User: What is the target, and where is the binder meant to sit? These are the sequences.

Target: MKESLSRPPSPWLFALLLFFSASFLHAGRDCPEPPAVSVNVMVVATCTGCGHHPMSILSWIVNGTHWPNQGPMRVHRTPNGTQLRRRAFFGGGDFHKNLTCRLLDGYGSSSQKFMLRNLW

Starting minibinder, 83 residues: MSELKKRMVDFLVKNTLPEMGSPSQAEDFRETLEKLSEKNVIKVFIDFVDEELDEAAGNSPVAQNPEFLKTAEELMKEIEKVQ

Co-folded model of the target and the binder:
Amino acid sequence: MKESLSRPPSPWLFALLLFFSASFLHAGRDCPEPPAVSVNVMVVATCTGCGHHPMSILSWIVNGTHWPNQGPMRVHRTPNGTQLRRRAFFGGGDFHKNLTCRLLDGYGSSSQKFMLRNLW
Amino acid sequence: MSELKKRMVDFLVKNTLPEMGSPSQAEDFRETLEKLSEKNVIKVFIDFVDEELDEAAGNSPVAQNPEFLKTAEELMKEIEKVQ
Repeated sequence: MKESLSRPPSPWLFALLLFFSASFLHAGRDCPEPPAVSVNVMVVATCTGCGHHPMSILSWIVNGTHWPNQGPMRVHRTPNGTQLRRRAFFGGGDFHKNLTCRLLDGYGSSSQKFMLRNLW
Repeated sequence: MSELKKRMVDFLVKNTLPEMGSPSQAEDFRETLEKLSEKNVIKVFIDFVDEELDEAAGNSPVAQNPEFLKTAEELMKEIEKVQ
């Protein structure tokens, strides 16, 4: 399958790859303990944690209950370990809610508490 | 609201709808995006597409949709024109 190799990527995709590579340096070397939260414009947050065990689960929680507006858990396997990521989505009604990103690994849990109001 | 911003909001709502707990939560998300500046919606849009296309994680189910890829590329080109 040779045809796909001859098409250059769009200049916009190059810009995205360069941006992503810079962000990758700090995220791709270590998985944070406890899970870390990164917020994009108060409508999206990404939780990143360690996938030390095959049964590890990263979840967004409100008052002990699964936060309904979250994406699938994503697994980033690297030579130095496994990083888990999961996004949560928010609306204006969520500004005052206390959210938790929780990592369960079969022997215990770790978490990072989060509230949009306290960050912005 | 600019046509570019409207298209990005529509794209974000459409492609996050399966991950929302209810139609009313999806509408609340849309309304919040509409209140953001175009510059901030661009930041949300770029981050969203980048994560969906992340090869290290395996592409998401929505990223396997040809219409997702076509629309994302078109909007990225429009973003270049305003930056």

Model: The target is MC051L from Molluscum contagiosum virus. The modelled site centres on strands bearing hydrophobic Val43 and Phe89 and basic Arg74, Arg85 and Arg87, with loops around Asn69 and Gly91. All structures and binding changes here are computed predictions, not measurements.

User: Call the best design so far the reference. Is the variant with tyrosine in place of Glu73 worse at binding than the start?

Model: Yes, it is predicted to be worse. Binder Glu73, in helix 4, has no lasting contact with the target, and the variant cannot be placed reliably, so the contacts leave this loss unexplained.

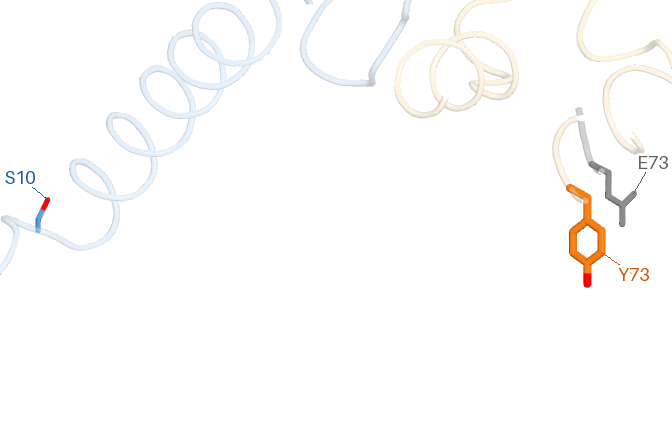
Tyrosine in place of Glu73, with the old side chain gray, the new one orange and target Ser10 blue. Only one of the repeated predictions is pictured each time, with dashes for its possible hydrogen bonds; only those that persist from model to model count as bonds in the text.

User: Would isoleucine in place of Phe29 strengthen the binder's grip?

Model: No, the predicted grip weakens. Binder Phe29, in helix 2, rests against target Val43 and Phe89, and with isoleucine the pose is uncertain. Both are hydrophobic, so the ring's size or flat shape probably matters.

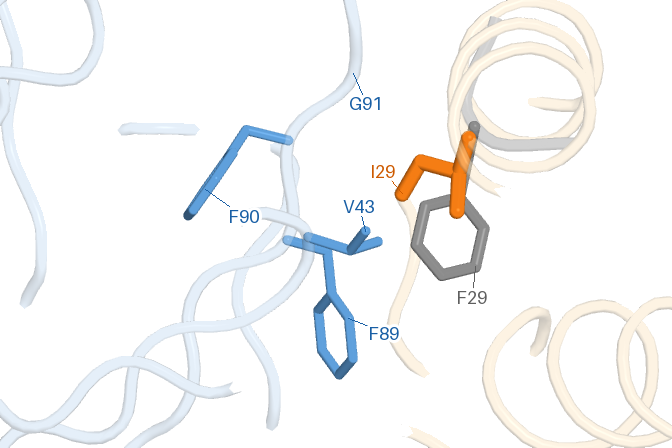
Isoleucine in place of Phe29, with target Val43, Phe89 and Gly91.

User: Is glutamine in place of Glu51 expected to keep, gain or lose binding?

Model: It is expected to lose binding. Binder Glu51, in helix 3, forms a salt bridge with target Arg85, lies against Arg87 and hydrogen-bonds through its backbone to Arg74. The variant has no dependable pose. Glutamine plausibly gives up the charge pairing while offering nothing in exchange.

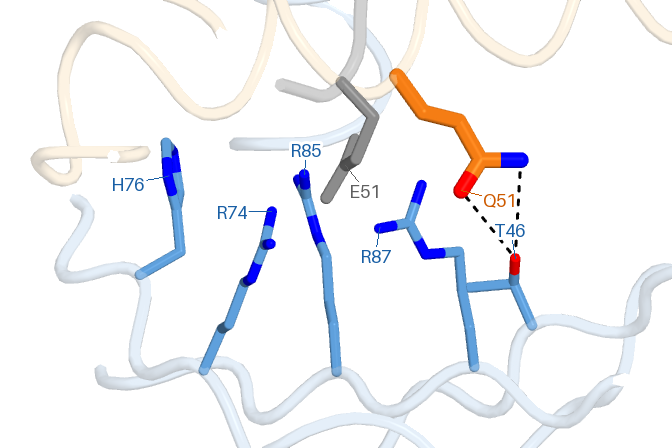
Glutamine in place of Glu51, with target Arg74, Arg85 and Arg87.

User: Is the variant with lysine in place of Gln25 and aspartate in place of Phe29 a poorer binder than the reference?

Model: Yes, a far poorer one in the prediction, with no clear placement. In the reference's helix 2, Gln25 touches target Asn69, while Phe29 covers target Val43 and Phe89. A charge on that hydrophobic patch could be costly, but the mutations come together, so neither takes the blame alone.

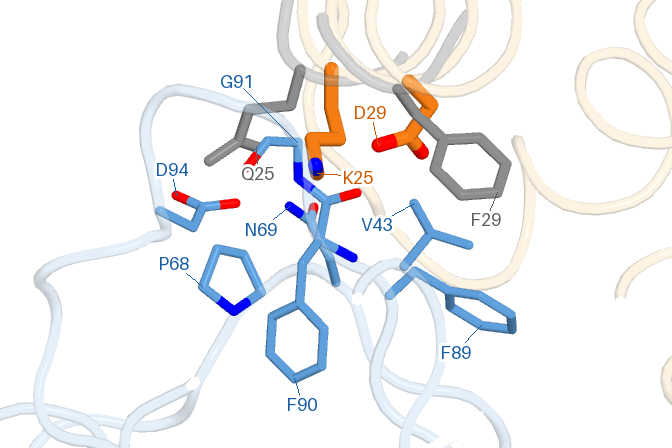
Lysine in place of Gln25 and aspartate in place of Phe29, laid onto the earlier pose, with target Val43, Asn69 and Phe89.

User: Does histidine in place of Thr16 make binding worse?

Model: Yes, modelled binding is worse. Binder Thr16, in helix 1, sits against target Phe89. The variant's position is unresolved, but the larger polar ring may fit poorly where compact threonine does well.

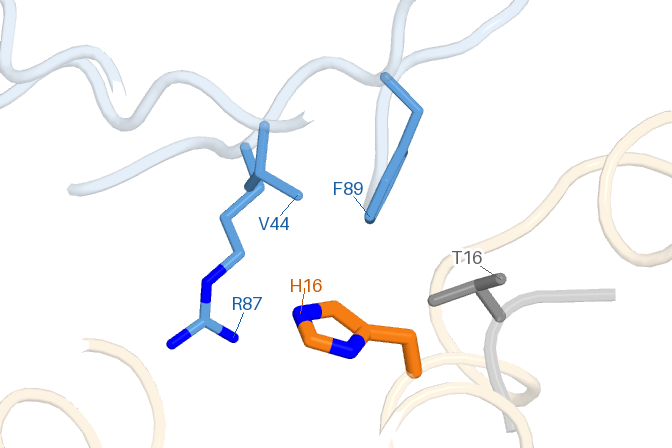
Histidine in place of Thr16, with target Val44, Arg87 and Phe89.

User: Could glutamate in place of Phe48 boost affinity?

Model: No, it reduces predicted binding. Binder Phe48, in helix 3, leans on target Arg87. Although glutamate could in principle pair with arginine, no convincing complex emerges. This position may need a hydrophobic side chain.

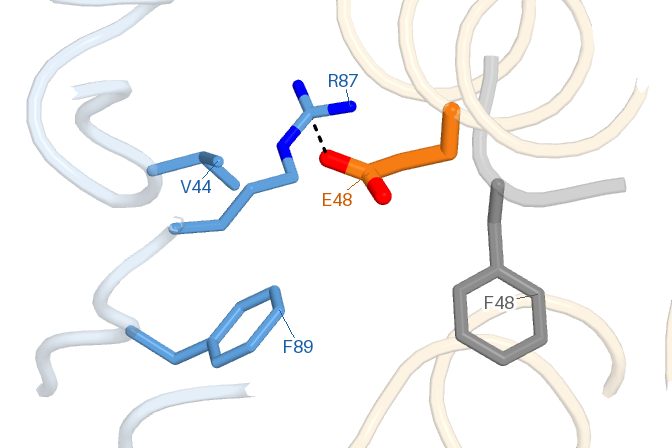
Glutamate in place of Phe48, with target Val44, Arg87 and Phe89.

User: Is the variant with asparagine in place of Asp28 worse than the reference?

Model: Yes, it is computed to be worse, and its pose is uncertain. Binder Asp28, in helix 2, touches target Gly91 and hydrogen-bonds to the backbone of Gly92 and Gly93. Asparagine would ease repulsion from target Asp94, but a carboxylate may be the better partner for that backbone.

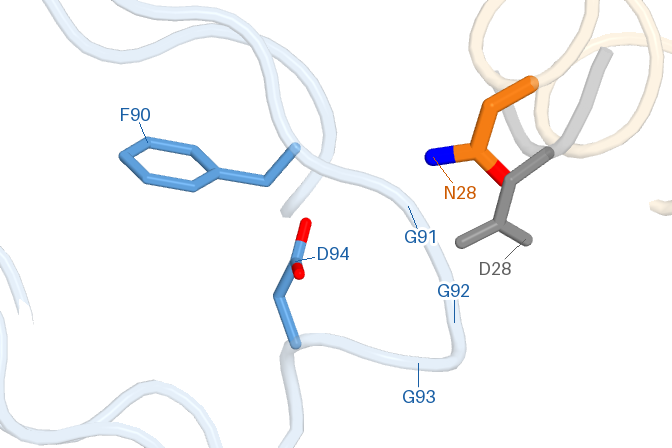
Asparagine in place of Asp28, with target Gly91, Gly92, Gly93 and Asp94.

User: Would lysine in place of Met20 strengthen the grip?

Model: No, the predicted grip is far weaker. Binder Met20, in the loop after helix 1, nestles against target Asn69 and Phe89. The variant finds no reliable placement. Lysine is similarly long, so the likely trouble is its charge in a partly hydrophobic spot.

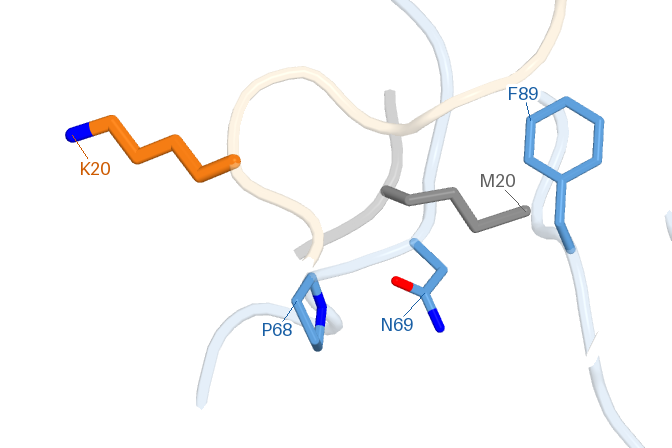
Lysine in place of Met20, laid onto the earlier pose, with target Pro68, Asn69 and Phe89.

User: Should I expect serine in place of Thr32 to keep, gain or lose binding?

Model: Expect it to lose binding. Binder Thr32, in helix 2, meets target Val43 and Gly91 and hydrogen-bonds to the backbone of Gly92. Serine retains the hydroxyl, which suggests that the methyl group matters, though the variant's contacts cannot be trusted.

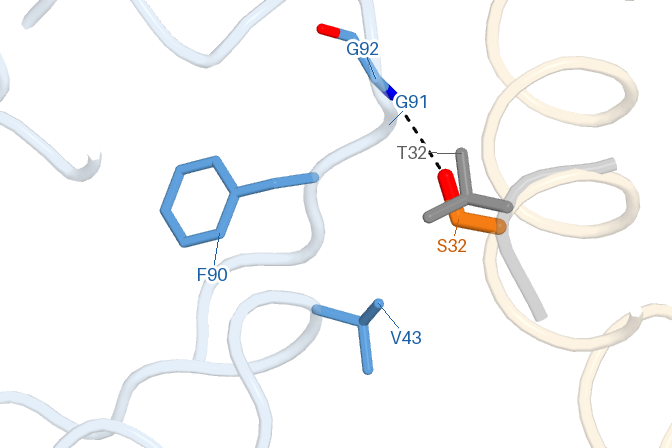
Serine in place of Thr32, with target Val43, Gly91 and Gly92.

User: Is the variant with tryptophan in place of Glu51 a poorer binder?

Model: No, it is predicted to be a better one, and it replaces the start as the reference. Binder Trp51 gives up the salt bridge to target Arg85, keeps the backbone hydrogen bond to Arg74, and lies against Arg74, Arg85, Arg86 and Arg87. Aromatic rings pack well on arginines, which may repay the lost charge as glutamine cannot. The pose also shifts, separating binder Asp28 from target Asp94 and binder Thr32 from target Val43.

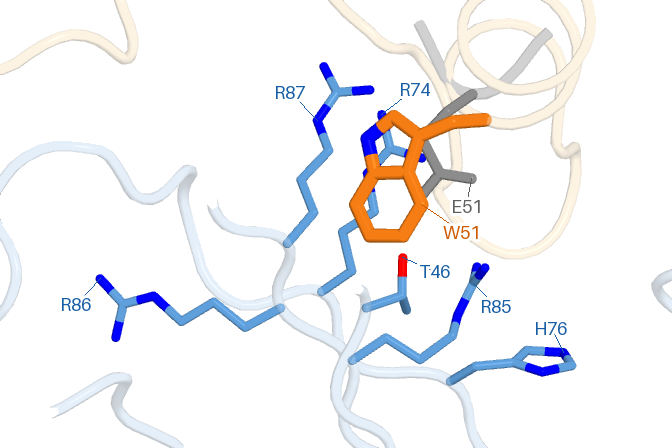
Tryptophan in place of Glu51, with target Arg74, Arg85, Arg86 and Arg87.

User: Is isoleucine in place of Met76 worse for binding than this new reference?

Model: No, the two are about equivalent in the prediction. Binder Met76, in helix 4, has no consistent target contact in this reference. Isoleucine reaches target Leu13 without an evident benefit, so methionine stays.

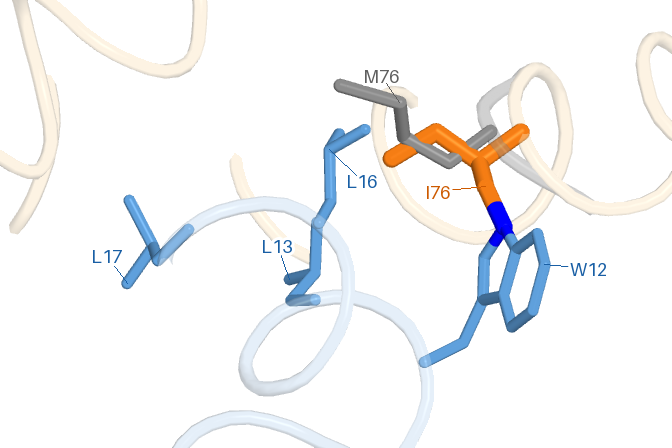
Isoleucine in place of Met76, with target Trp12, Leu13 and Leu16.

User: Could aspartate in place of Gln25 boost affinity?

Model: Yes, it boosts predicted binding. Binder Gln25 simply touches target Asn69, whereas aspartate keeps that contact and adds a hydrogen bond. Its shorter side chain probably positions an oxygen well for the target's amide. Asp25 joins Trp51 in the reference.

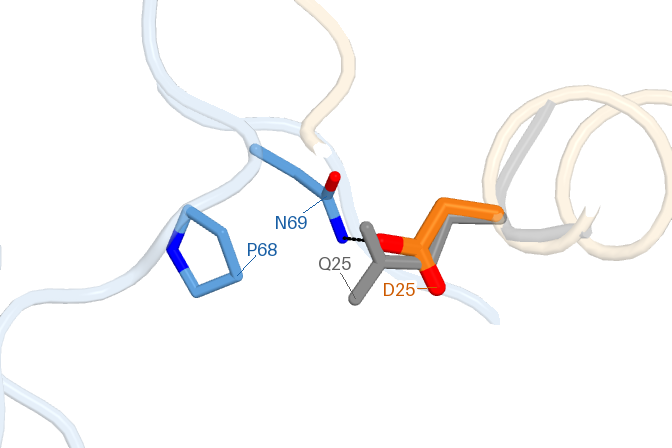
Aspartate in place of Gln25, with target Pro68 and Asn69.

User: Is the variant with asparagine in place of Glu19 worse at binding?

Model: No, modelled binding is comparable. Binder Glu19, in helix 1, shares a backbone-to-backbone hydrogen bond with target Gln70, touches Gly71, Pro72 and Phe89, and forms a salt bridge with Arg87. Asparagine drops the Pro72 and Arg87 contacts, while binder Asp47 takes up a bridge to target Arg87, perhaps compensating. Binder Leu36, Phe48 and Trp51 lose their packing against target Val41, Arg87 and Arg86, respectively. The reference is unchanged.

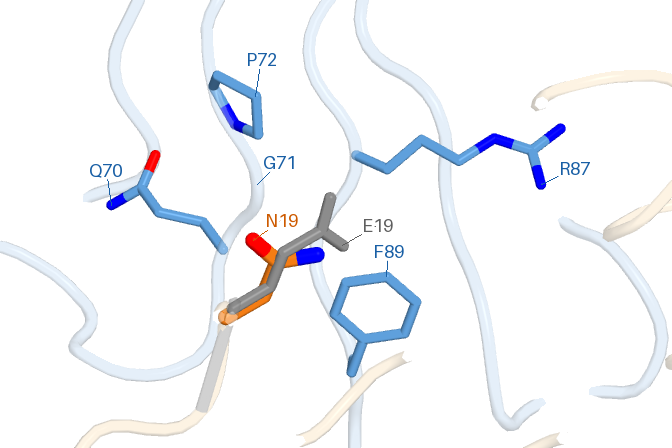
Asparagine in place of Glu19, with target Gln70, Gly71, Arg87 and Phe89.

User: Would proline in place of Glu19, with alanine in place of Leu36, strengthen the grip?

Model: No, the predicted grip weakens greatly, leaving no credible pose. Proline could distort the binder backbone where it bonds to target Gln70. Alanine shortens binder Leu36, a loop residue resting on target Val41 and Val43. Either or both could be responsible.

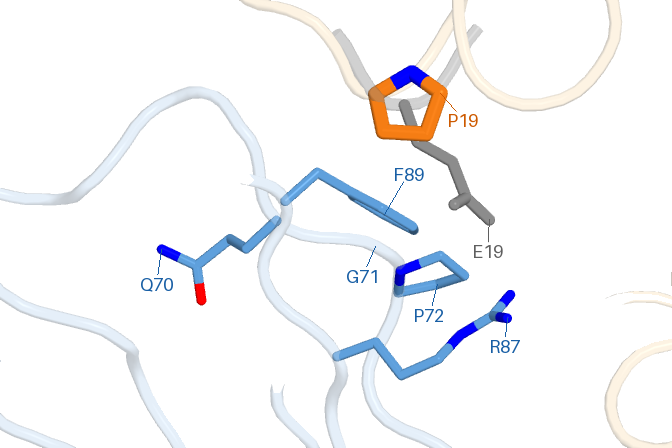
Proline in place of Glu19, with target Gln70, Gly71 and Phe89.

User: Is asparagine in place of Glu19, with valine in place of Leu33, expected to keep, gain or lose binding?

Model: It is expected to gain binding, and both mutations enter the reference. Binder Asn19 again holds target Gln70, Gly71 and Phe89. Since it makes little difference alone, valine appears to tip the balance, at least alongside it. Yet binder position 33, in helix 2, only grazes target Val43 before and after, so its contacts do not explain the gain.

The effect may be indirect. Binder Asp28 regains target Gly91 and nears Asp94 again, and binder Thr32 regains target Val43. Meanwhile, binder Leu36 and Lys43 stop packing against target Val41, and binder Phe48 eases off target Arg87.

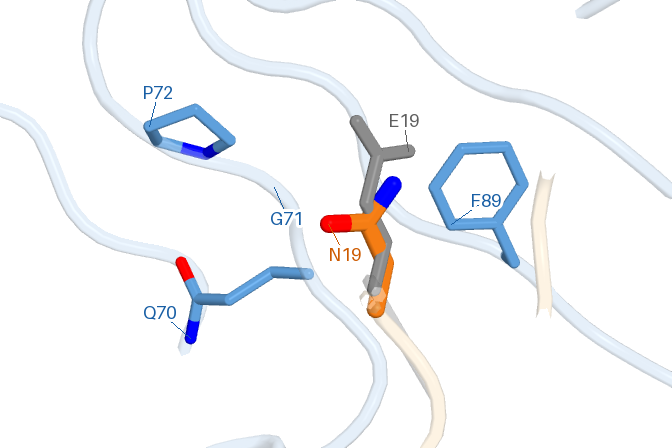
Asparagine in place of Glu19, with the old binder laid onto the new pose beside target Gln70, Gly71 and Phe89.

User: Does leucine in place of Phe48 make a poorer binder?

Model: No, a roughly equivalent one by prediction, so phenylalanine stays. Either side chain only brushes target Arg87. Given the loss with glutamate in the starting design, hydrophobic character may matter more here than an aromatic ring.

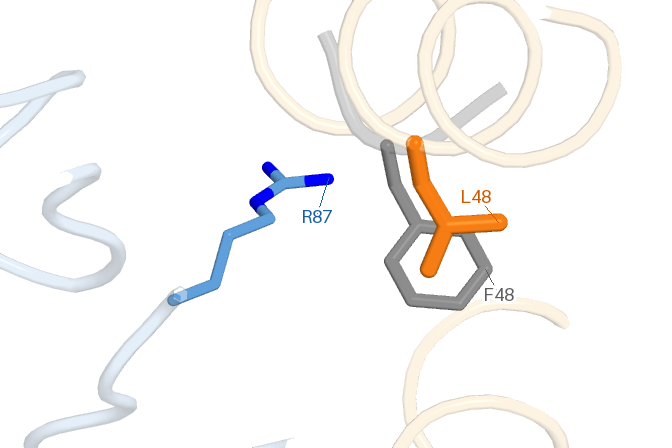
Leucine in place of Phe48, with target Arg87.

User: Which design is best overall?

Model: The one carrying Asn19, Asp25, Val33 and Trp51. It is predicted to bind far better than the start, and its interface is modelled with confidence.

Final design: MSELKKRMVDFLVKNTLPNMGSPSDAEDFRETVEKLSEKNVIKVFIDFVDWELDEAAGNSPVAQNPEFLKTAEELMKEIEKVQ

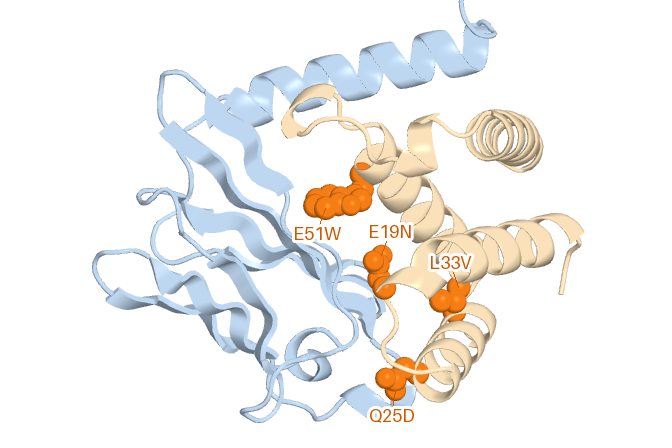
The whole final complex, with the target pale blue, the binder pale orange and the side chains that differ from the start as orange spheres.

User: What does this target want from a binder?

Model: The predictions favor close, uncharged packing over target Val43 and Phe89, supplied by binder Thr16, Met20, Phe29 and Thr32. Around that patch they favor hydrogen bonds: binder Asp25 to target Asn69, binder Asp28 to the backbone of target Gly93, and the backbone of binder residue 19 to target Gln70. Against the target's arginines, they prefer a broad tryptophan ring at binder position 51 to glutamate, and glutamate to glutamine. Binder Asp47, Glu52 and Asp54 add salt bridges there, though no variant tests them.

The predictions argue against lysine at binder position 20, glutamate at 48, histidine at 16 and seemingly mild swaps at 28, 29 and 32. Proline at 19 and aspartate at 29 also look risky, although each appears only with another mutation. There is more freedom for hydrophobic exchanges, as with leucine at 48 and isoleucine at 76.